Substitutions in an antibody Fv against a bacterial exodeoxyribonuclease X-like protein

The target is an exodeoxyribonuclease X-like C-terminal domain-containing protein: MATETSPITGIIAEEQVVIDFGEHEGKSILEICDTNPDYYSYLIEKKEEGSCMIRRGKDKSFKLYVSYTLM

The starting Fv, numbered sequentially along each chain: VH: QVQLQESGPGLVKPSETLSLTCAVSGYSISGIYVWGWIRQPPGKGLEWIGSINNKRVTFYNPSLKSRVTISVDTSKNQFSLKLSSVTAADTAVYYCAGHLLEDPPPTNWGQGTLVTVSS VL: QSVLTQPPSVSAAPGQKVTISCSGSSSNIGNYYVSWYQQLPGTAPKKLIYDDDDRPSGIPDRFSGSKSGTSATLGITGLQTGDEADYYCGTLDSNFDLVFGGGTKLEIK

The predicted pose of the binder on its target:
């Protein structure tokens, strides 16, 4: 079986990465892929721009966050 | 320890370009994920000017974006601000800032430099 | 005019407590994490609170943050004269622009 990669999460499974901003905060990337394909495409664009990145949160989960905030 | 220090002329004439540099020491600028500029007019609050991320995508405050340029010079370990066509309304303390991807995230602001726009 | 609304000033005696409010909308505070900054006279701002209610290392637990709906609150207990400063809230908005409150001056009487 070939290893699949995500355009948003790379080698990390999309179900393991949770959005950490905006009105979809708390949803996994997999949930967005299944339920909101327009927003999934928007996230691809933001990932390609480098506007979003993945980090480990305090609970050790993977989060998609806004990469250029000074906050 | 990461340290940021603003430098540049403290006095700029109206209609000219304000130009500031932020020198980064104690850390390679290539390892910081976002750089930015914030200003504070005397006696007033904080205003975000703009940010540039490690992929060189820029985001500017809409009220300033036609006059703002932020750039990074990795060979000098510096990043810079240019604000064109200044008026007295641009008189402020200018802060540079950088953000690391850590939890808790460190806040690294410079000490600030006053720029006065006056004839 | 600041996008986020804060009271211009608050005051209290040493040892007391205060809260500082920051009012916004669903396009900023309602959907984006809030940070709080302390600016002592003549100095650069210092982050007190990030991610709505977390403290950076070195910030004592008498500083607290909270958020309800589109409003955020900074709480300060056990007030000391060294707490006299300006306090700012900040967050992202739906355009990923950084926005700040107008600031609140804390006076210790």
């Amino acid at each position: 079986m070939a290893t699949e990669t995500s355009p948003i999460t790379g080698i990390i499974a999309e179900e393991q990465v949770v959005i950490d901003f905006g009105e979809h905060e708390g949803k996994s990337i997999l949930e967005i892929c299944d339920t909101n394909p327009d927003y999934y495409s928007y996230l691809i664009e933001k990932k390609e721009e480098g506007s979003c990145m993945i980090r480990r949160g305090k609970d050790k989960s993977f989060k998609l966050y806004v990469s250029y905030t000074l906050m | 320890q990461v340290q940021l220090q603003e430098s540049g002329p403290g006095l700029v004439k109206p209609s000219e370009t304000l130009s500031l540099t932020c020198a980064v020491s104690g850390y390679s600028i290539s390892g910081i994920y976002v750089w930015g500029w914030i200003r504070q007019p005397p006696g007033k609050g904080l205003e975000w000017i703009g940010s540039i991320n490690n992929k060189r995508v820029t985001f500017y405050n809409p009220s300033l974006k036609s006059r703002v340029t932020i750039s990074v010079d990795t060979s000098k370990n510096q990043f810079s601000l240019k604000l064109s066509s200044v008026t007295a309304a641009d008189t402020a303390v200018y802060y540079c800032a950088g953000h690391l991807l850590e939890d808790p995230p460190p806040t690294n602001w410079g000490q600030g430099t006053l720029v006065t726009v006056s004839s | 005019q600041s996008v986020l609304t804060q009271p211009p000033s608050v005051s209290a005696a040493p040892g007391q407590k205060v809260t500082i409010s920051c009012s916004g909308s669903s396009s900023n505070i309602g959907n984006y994490y809030v940070s709080w900054y302390q600016q002592l006279p003549g100095t650069a701002p210092k982050k007190l609170i990030y991610d709505d209610d977390d403290r950076p290392s070195g910030i004592p637990d008498r500083f607290s943050g909270s958020k309800s709906g589109t409003s955020a609150t900074l709480g300060i207990t056990g007030l000391q004269t060294g707490d006299e400063a300006d306090y700012y809230c900040g967050t992202l908005d739906s355009n990923f622009d950084l926005v700040f409150g107008g600031g609140t001056k804390l006076e210790i009487k």

All structures are models, and the effects on binding are computed estimates that no experiment has tested.

Trial 1. Heavy F59E is predicted to destabilize the complex severely. In CDR-H2, the phenylalanine rests against target Y68, whereas the variant cannot be placed reliably on the target. Glutamate gives up a nonpolar surface and may be repelled by nearby target E49. The starting Fv remains the working design.

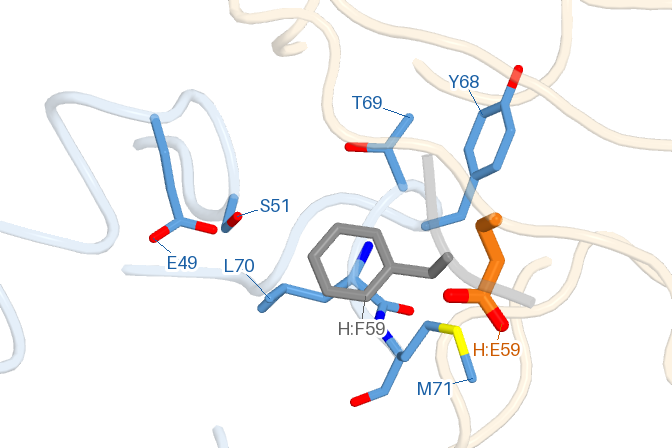
Heavy F59E near target E49 and Y68, with the old side chain gray, the new one orange and target residues blue. The close-ups each come from a single predicted structure, whose polar contacts are dashed; some don't hold up in repeat predictions, and the text doesn't count them.

Trial 2. Heavy N53D+A97L is predicted to destabilize the complex greatly and is discarded. Originally, N53 in CDR-H2 hydrogen-bonds to the target G50 backbone, and A97 in CDR-H3 touches target L70. The variant has no dependable binding geometry. Aspartate lacks asparagine's side-chain hydrogen-bond donor and leucine may crowd L70, so either could be responsible.

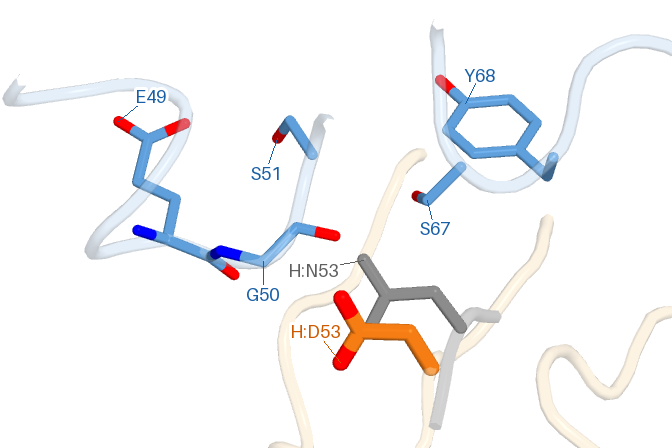
Heavy N53D near target E49, G50 and S51.

Trial 3. With heavy G36A + light F96D, strong destabilization is predicted, and neither is kept. G36 in CDR-H1 only grazes target L70, but F96 in CDR-L3 lies against target F21, K46, V66 and Y68. The variant's placement is uncertain. A small, charged group probably suits this largely nonpolar site poorly, although the alanine may contribute.

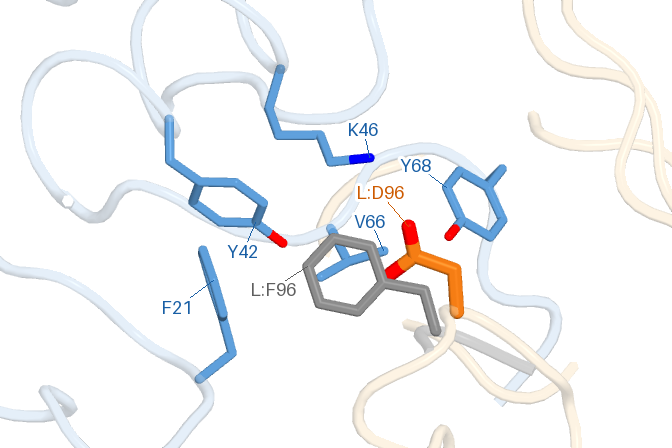
Light F96D near target F21, K46, V66 and Y68, with the variant overlaid on the earlier pose.

Trial 4. Heavy L101T + light N31G is predicted to stabilize the complex. In CDR-H3, threonine gives up leucine's contact with target Y65. In CDR-L1, glycine loses the packing against target G22 and E23 but keeps the backbone-to-backbone hydrogen bond to G22, which needs no side chain. Heavy T107 gains a bond to the target L70 backbone. The contacts do not clearly explain the gain. Both substitutions enter the working design.

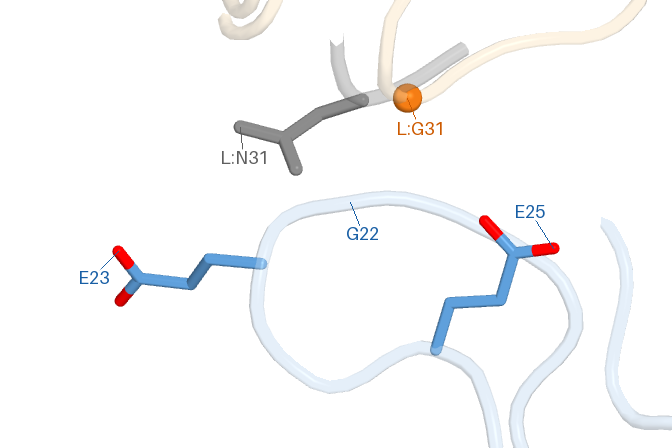
Light N31G beside target G22, E23 and E25.

Trial 5. Light F96T+L98I is predicted to destabilize the complex sharply and is dropped. Within CDR-L3, I98 adds target Y68 to leucine's contact with M71. T96, however, merely brushes Y68, where phenylalanine also reached target F21, K46, S51, C52 and V66. One added contact probably cannot repay the loss of the ring.

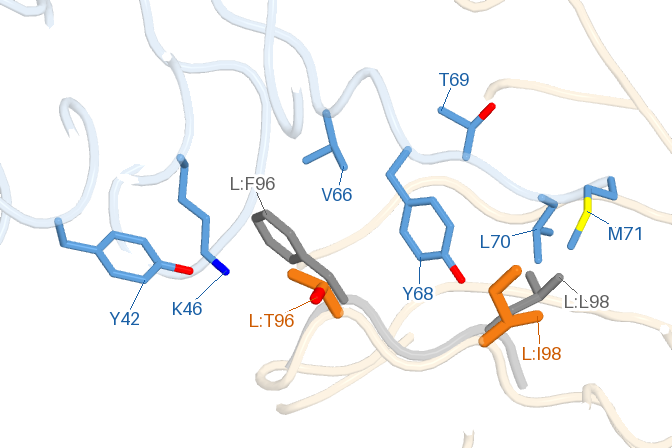
Light F96T+L98I near target V66, Y68 and M71.

Trial 6. A large destabilization is predicted for light Y32N+Y33G, which is set aside. In CDR-L1, Y32 covers target F21, G22 and V66, while Y33 both touches and hydrogen-bonds to target D20. Asparagine offers only a bond to the G22 backbone, and glycine scarcely reaches the target. Removing both rings likely strips too much surface from this loop.

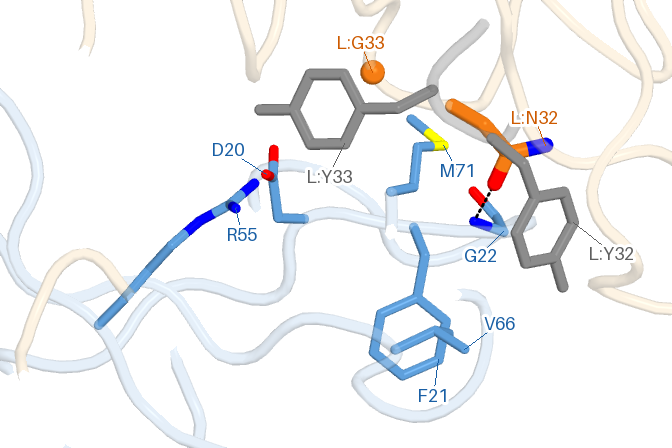
Light Y32N+Y33G near target D20, F21, G22 and V66.

Trial 7. Light G31A+Y32L is predicted to destabilize the complex markedly, so the working design stands. Alanine preserves the backbone bond to target G22. Leucine retains target V66 but loses F21 and G22, and light F96 also loses F21. Hydrophobicity alone seems insufficient at position 32, though the alanine's effect is not separated.

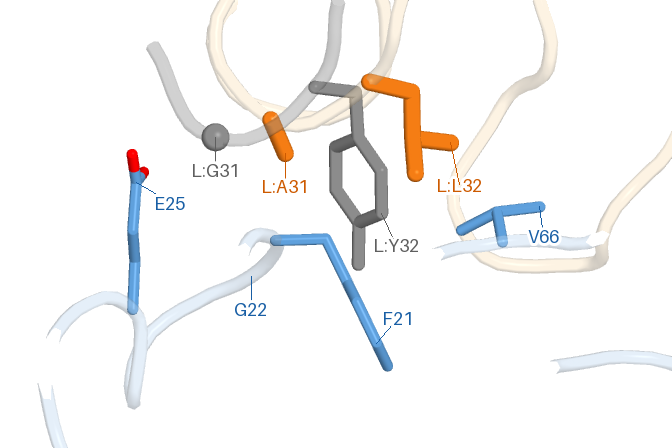
Light G31A+Y32L near target F21, G22 and V66.

Trial 8. Heavy F59K is predicted to stabilize the complex and joins the working design. Phenylalanine touches target E49 and Y68; lysine keeps only Y68, while heavy S51 and I52 gain backbone hydrogen bonds with that residue. A ring is evidently dispensable here. The contrast with glutamate suggests that positive charge suits the surroundings of E49, although no salt bridge appears in this model.

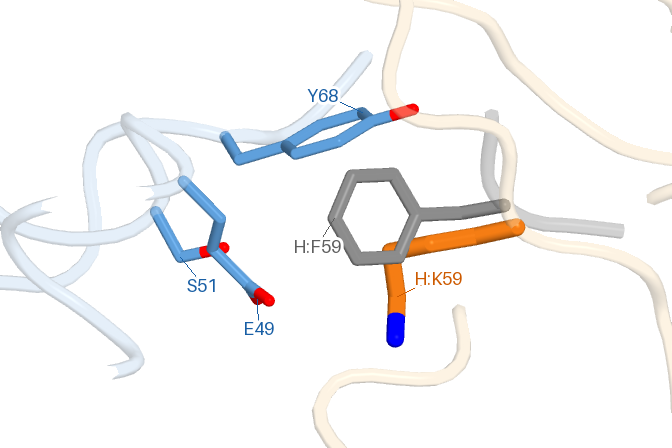
Heavy F59K near target E49, S51 and Y68.

Trial 9. For heavy H99N + light Y32N, the prediction is severe destabilization, and the pair is rejected. In CDR-H3, N99 keeps histidine's contact with target L70 and adds a bond to the T69 backbone. N32 only skims target F21 and G22 and loses V66, and the heavy S51 and I52 bonds to target Y68 disappear. The missing tyrosine is the likelier cause.

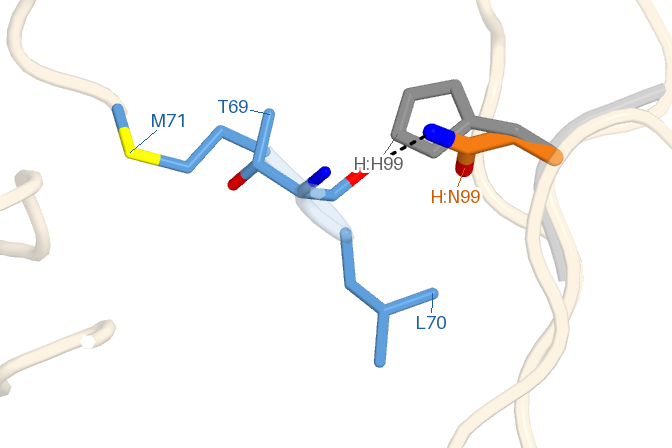
Heavy H99N near target T69, L70 and M71, with the old binder overlaid on the new pose.

Trial 10. Heavy H99Y is predicted to leave the stability of the complex essentially unchanged. The larger ring touches target T69 as well as L70. The site apparently has room for it, but the extra contact brings no evident benefit, and histidine stays.

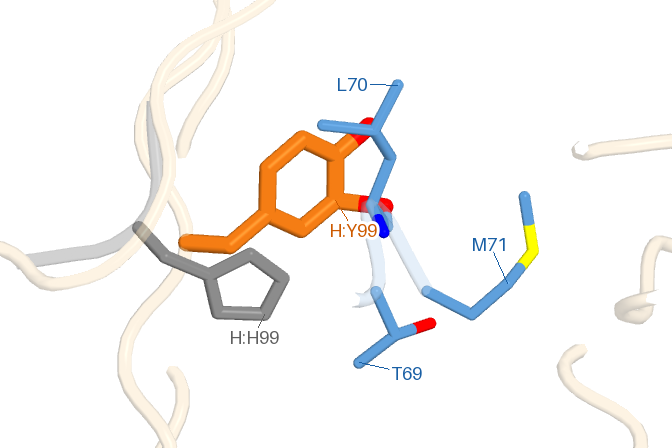
Heavy H99Y beside target T69, L70 and M71.

Trial 11. Heavy A97S+G98P is predicted to destabilize the complex and is not retained. These CDR-H3 positions exchange faint contact with target L70 for faint contact with M71. Elsewhere, heavy V34 loses L70, and heavy S51 and I52 lose their bonds to target Y68. Proline's restricted backbone may reshape the loop, an indirect effect that cannot be separated from the serine's.

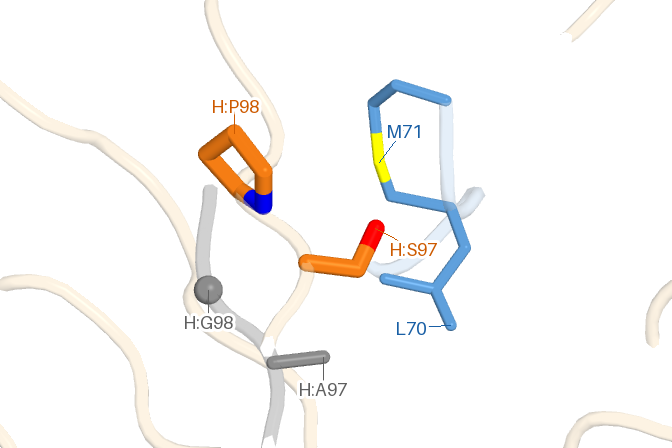
Heavy A97S+G98P near target L70 and M71.

Trial 12. Light Y32H is predicted to destabilize the complex strongly, so tyrosine stays. Histidine makes only glancing contact with target F21 and G22 and none with V66, and CDR-H2 loses backbone bonds with target Y68. This single substitution isolates position 32. Together with the asparagine and leucine variants, it suggests that a large ring is needed to span the patch.

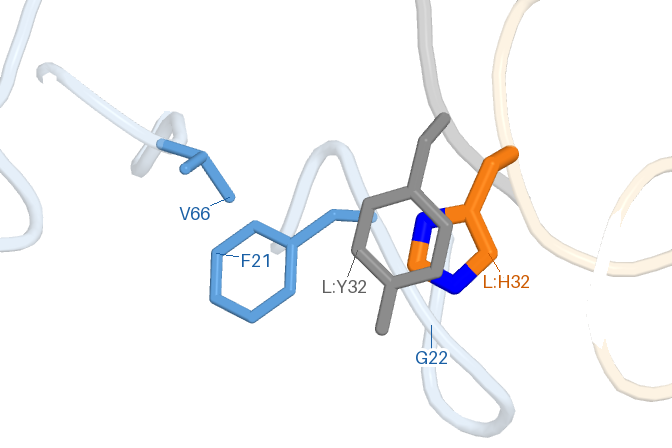
Light Y32H near target F21, G22 and V66.

Trial 13. Heavy H99K + light L92A is predicted to stabilize the complex, and both are carried forward. K99 still touches target L70, and A92 in CDR-L3 still touches target V66, but the Fv shifts on the target. Heavy S51 and I52 give up their backbone bonds with target Y68, while S51 forms a different bond to it. Heavy N53 now bonds to the target E48 backbone and touches E49. The gain may come from this reseating, with neither substitution individually credited.

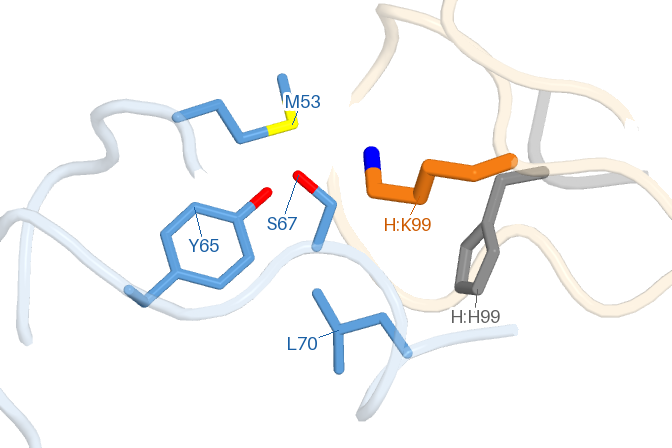
Heavy H99K near target Y65, S67 and L70, with the old binder overlaid on the new pose.

Trial 14. Heavy V34I + light F96V is predicted to destabilize the complex greatly and is discarded. In CDR-H1, isoleucine extends valine's contact with target Y68 to T69 and L70. V96, however, has no lasting target contact, the Fv moves, and heavy N53 loses target E48 and E49. Even a nonpolar replacement seems too short to do the work of F96.

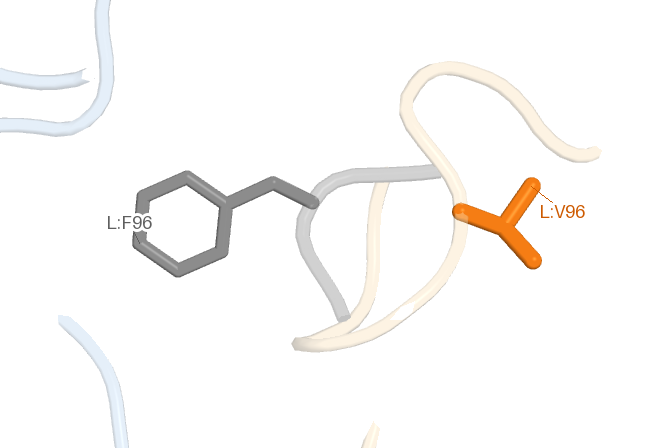
Light F96V, with the old binder overlaid on the new pose and no target residue close enough to draw.

Trial 15. Strong destabilization is predicted for heavy Y33F+K99R, leaving the working design unchanged. In CDR-H1, phenylalanine keeps target M53 but loses tyrosine's contact with G50 and its bond to the C52 backbone. Arginine gives up target L70 for marginal contacts nearby. The Fv shifts, breaking a salt bridge that heavy K59 makes with target E49 in the working design. The missing hydroxyl may matter, but so may the arginine.

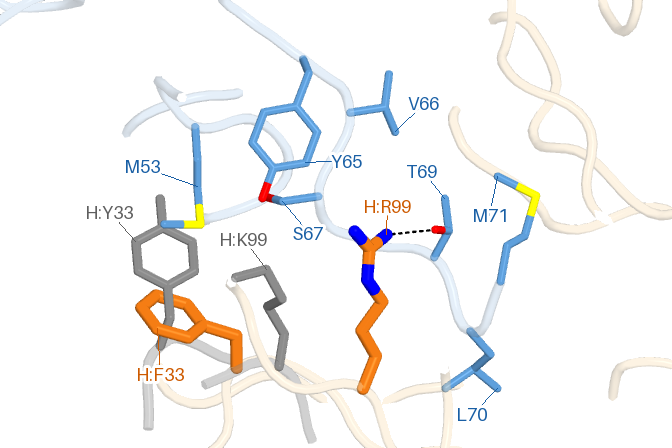
Heavy Y33F+K99R near target M53, Y65 and L70.

Trial 16. Heavy K99R + light S35Y is predicted to destabilize the complex and is not adopted. Arginine leaves target L70, touches T69, and bonds to Y65 and the S67 backbone. In CDR-L1, tyrosine trades serine's bond to the target T69 backbone for contact with M71. Heavy S51 also loses its bond to target Y68. The new bonds apparently fail to offset these losses.

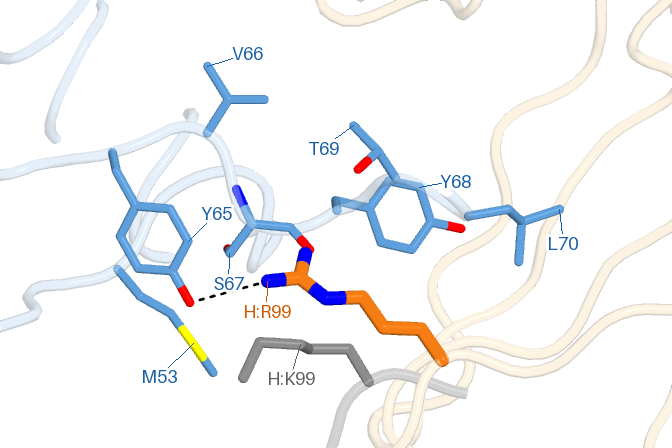
Heavy K99R near target Y65, S67, T69 and L70.

The best design carries heavy F59K+H99K+L101T and light N31G+L92A, and is predicted with a confident interface to form a far more stable complex than the starting Fv: VH: QVQLQESGPGLVKPSETLSLTCAVSGYSISGIYVWGWIRQPPGKGLEWIGSINNKRVTKYNPSLKSRVTISVDTSKNQFSLKLSSVTAADTAVYYCAGKLTEDPPPTNWGQGTLVTVSS VL: QSVLTQPPSVSAAPGQKVTISCSGSSSNIGGYYVSWYQQLPGTAPKKLIYDDDDRPSGIPDRFSGSKSGTSATLGITGLQTGDEADYYCGTADSNFDLVFGGGTKLEIK

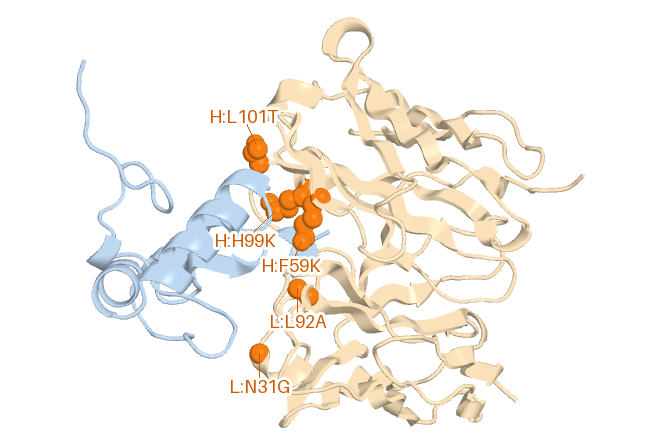
The final complex, with the target pale blue, the binder pale orange and side chains that differ from the start as orange spheres.

For this target, the predictions favor large aromatic side chains over the F21 and V66 patch, supplied by light Y32 and F96. The evidence is most direct for Y32, since F96 is only ever replaced alongside another residue. Light positions 31 and 92 can be small. Light Y33 bonds to target D20, and light D51 and D54, both untested, pair with target R55 and K58.

Near target E49 and Y68, the models favor lysine at heavy 59, despite its closeness to target K46, supported by the neutral polar residues heavy S51 and N53. Heavy Y33 covers target M53 and bonds to the C52 backbone. Along the target's C-terminal tail, heavy 99 accommodates histidine, tyrosine or lysine against L70, while light S35, Y37 and K47 bond to the backbone.

The predictions argue against acidic residues near target E49 and against shrinking the light-chain rings. More tentatively, because these changes come only in pairs, they disfavor proline at heavy 98, arginine at heavy 99, bulk at light 35 and loss of the heavy Y33 hydroxyl.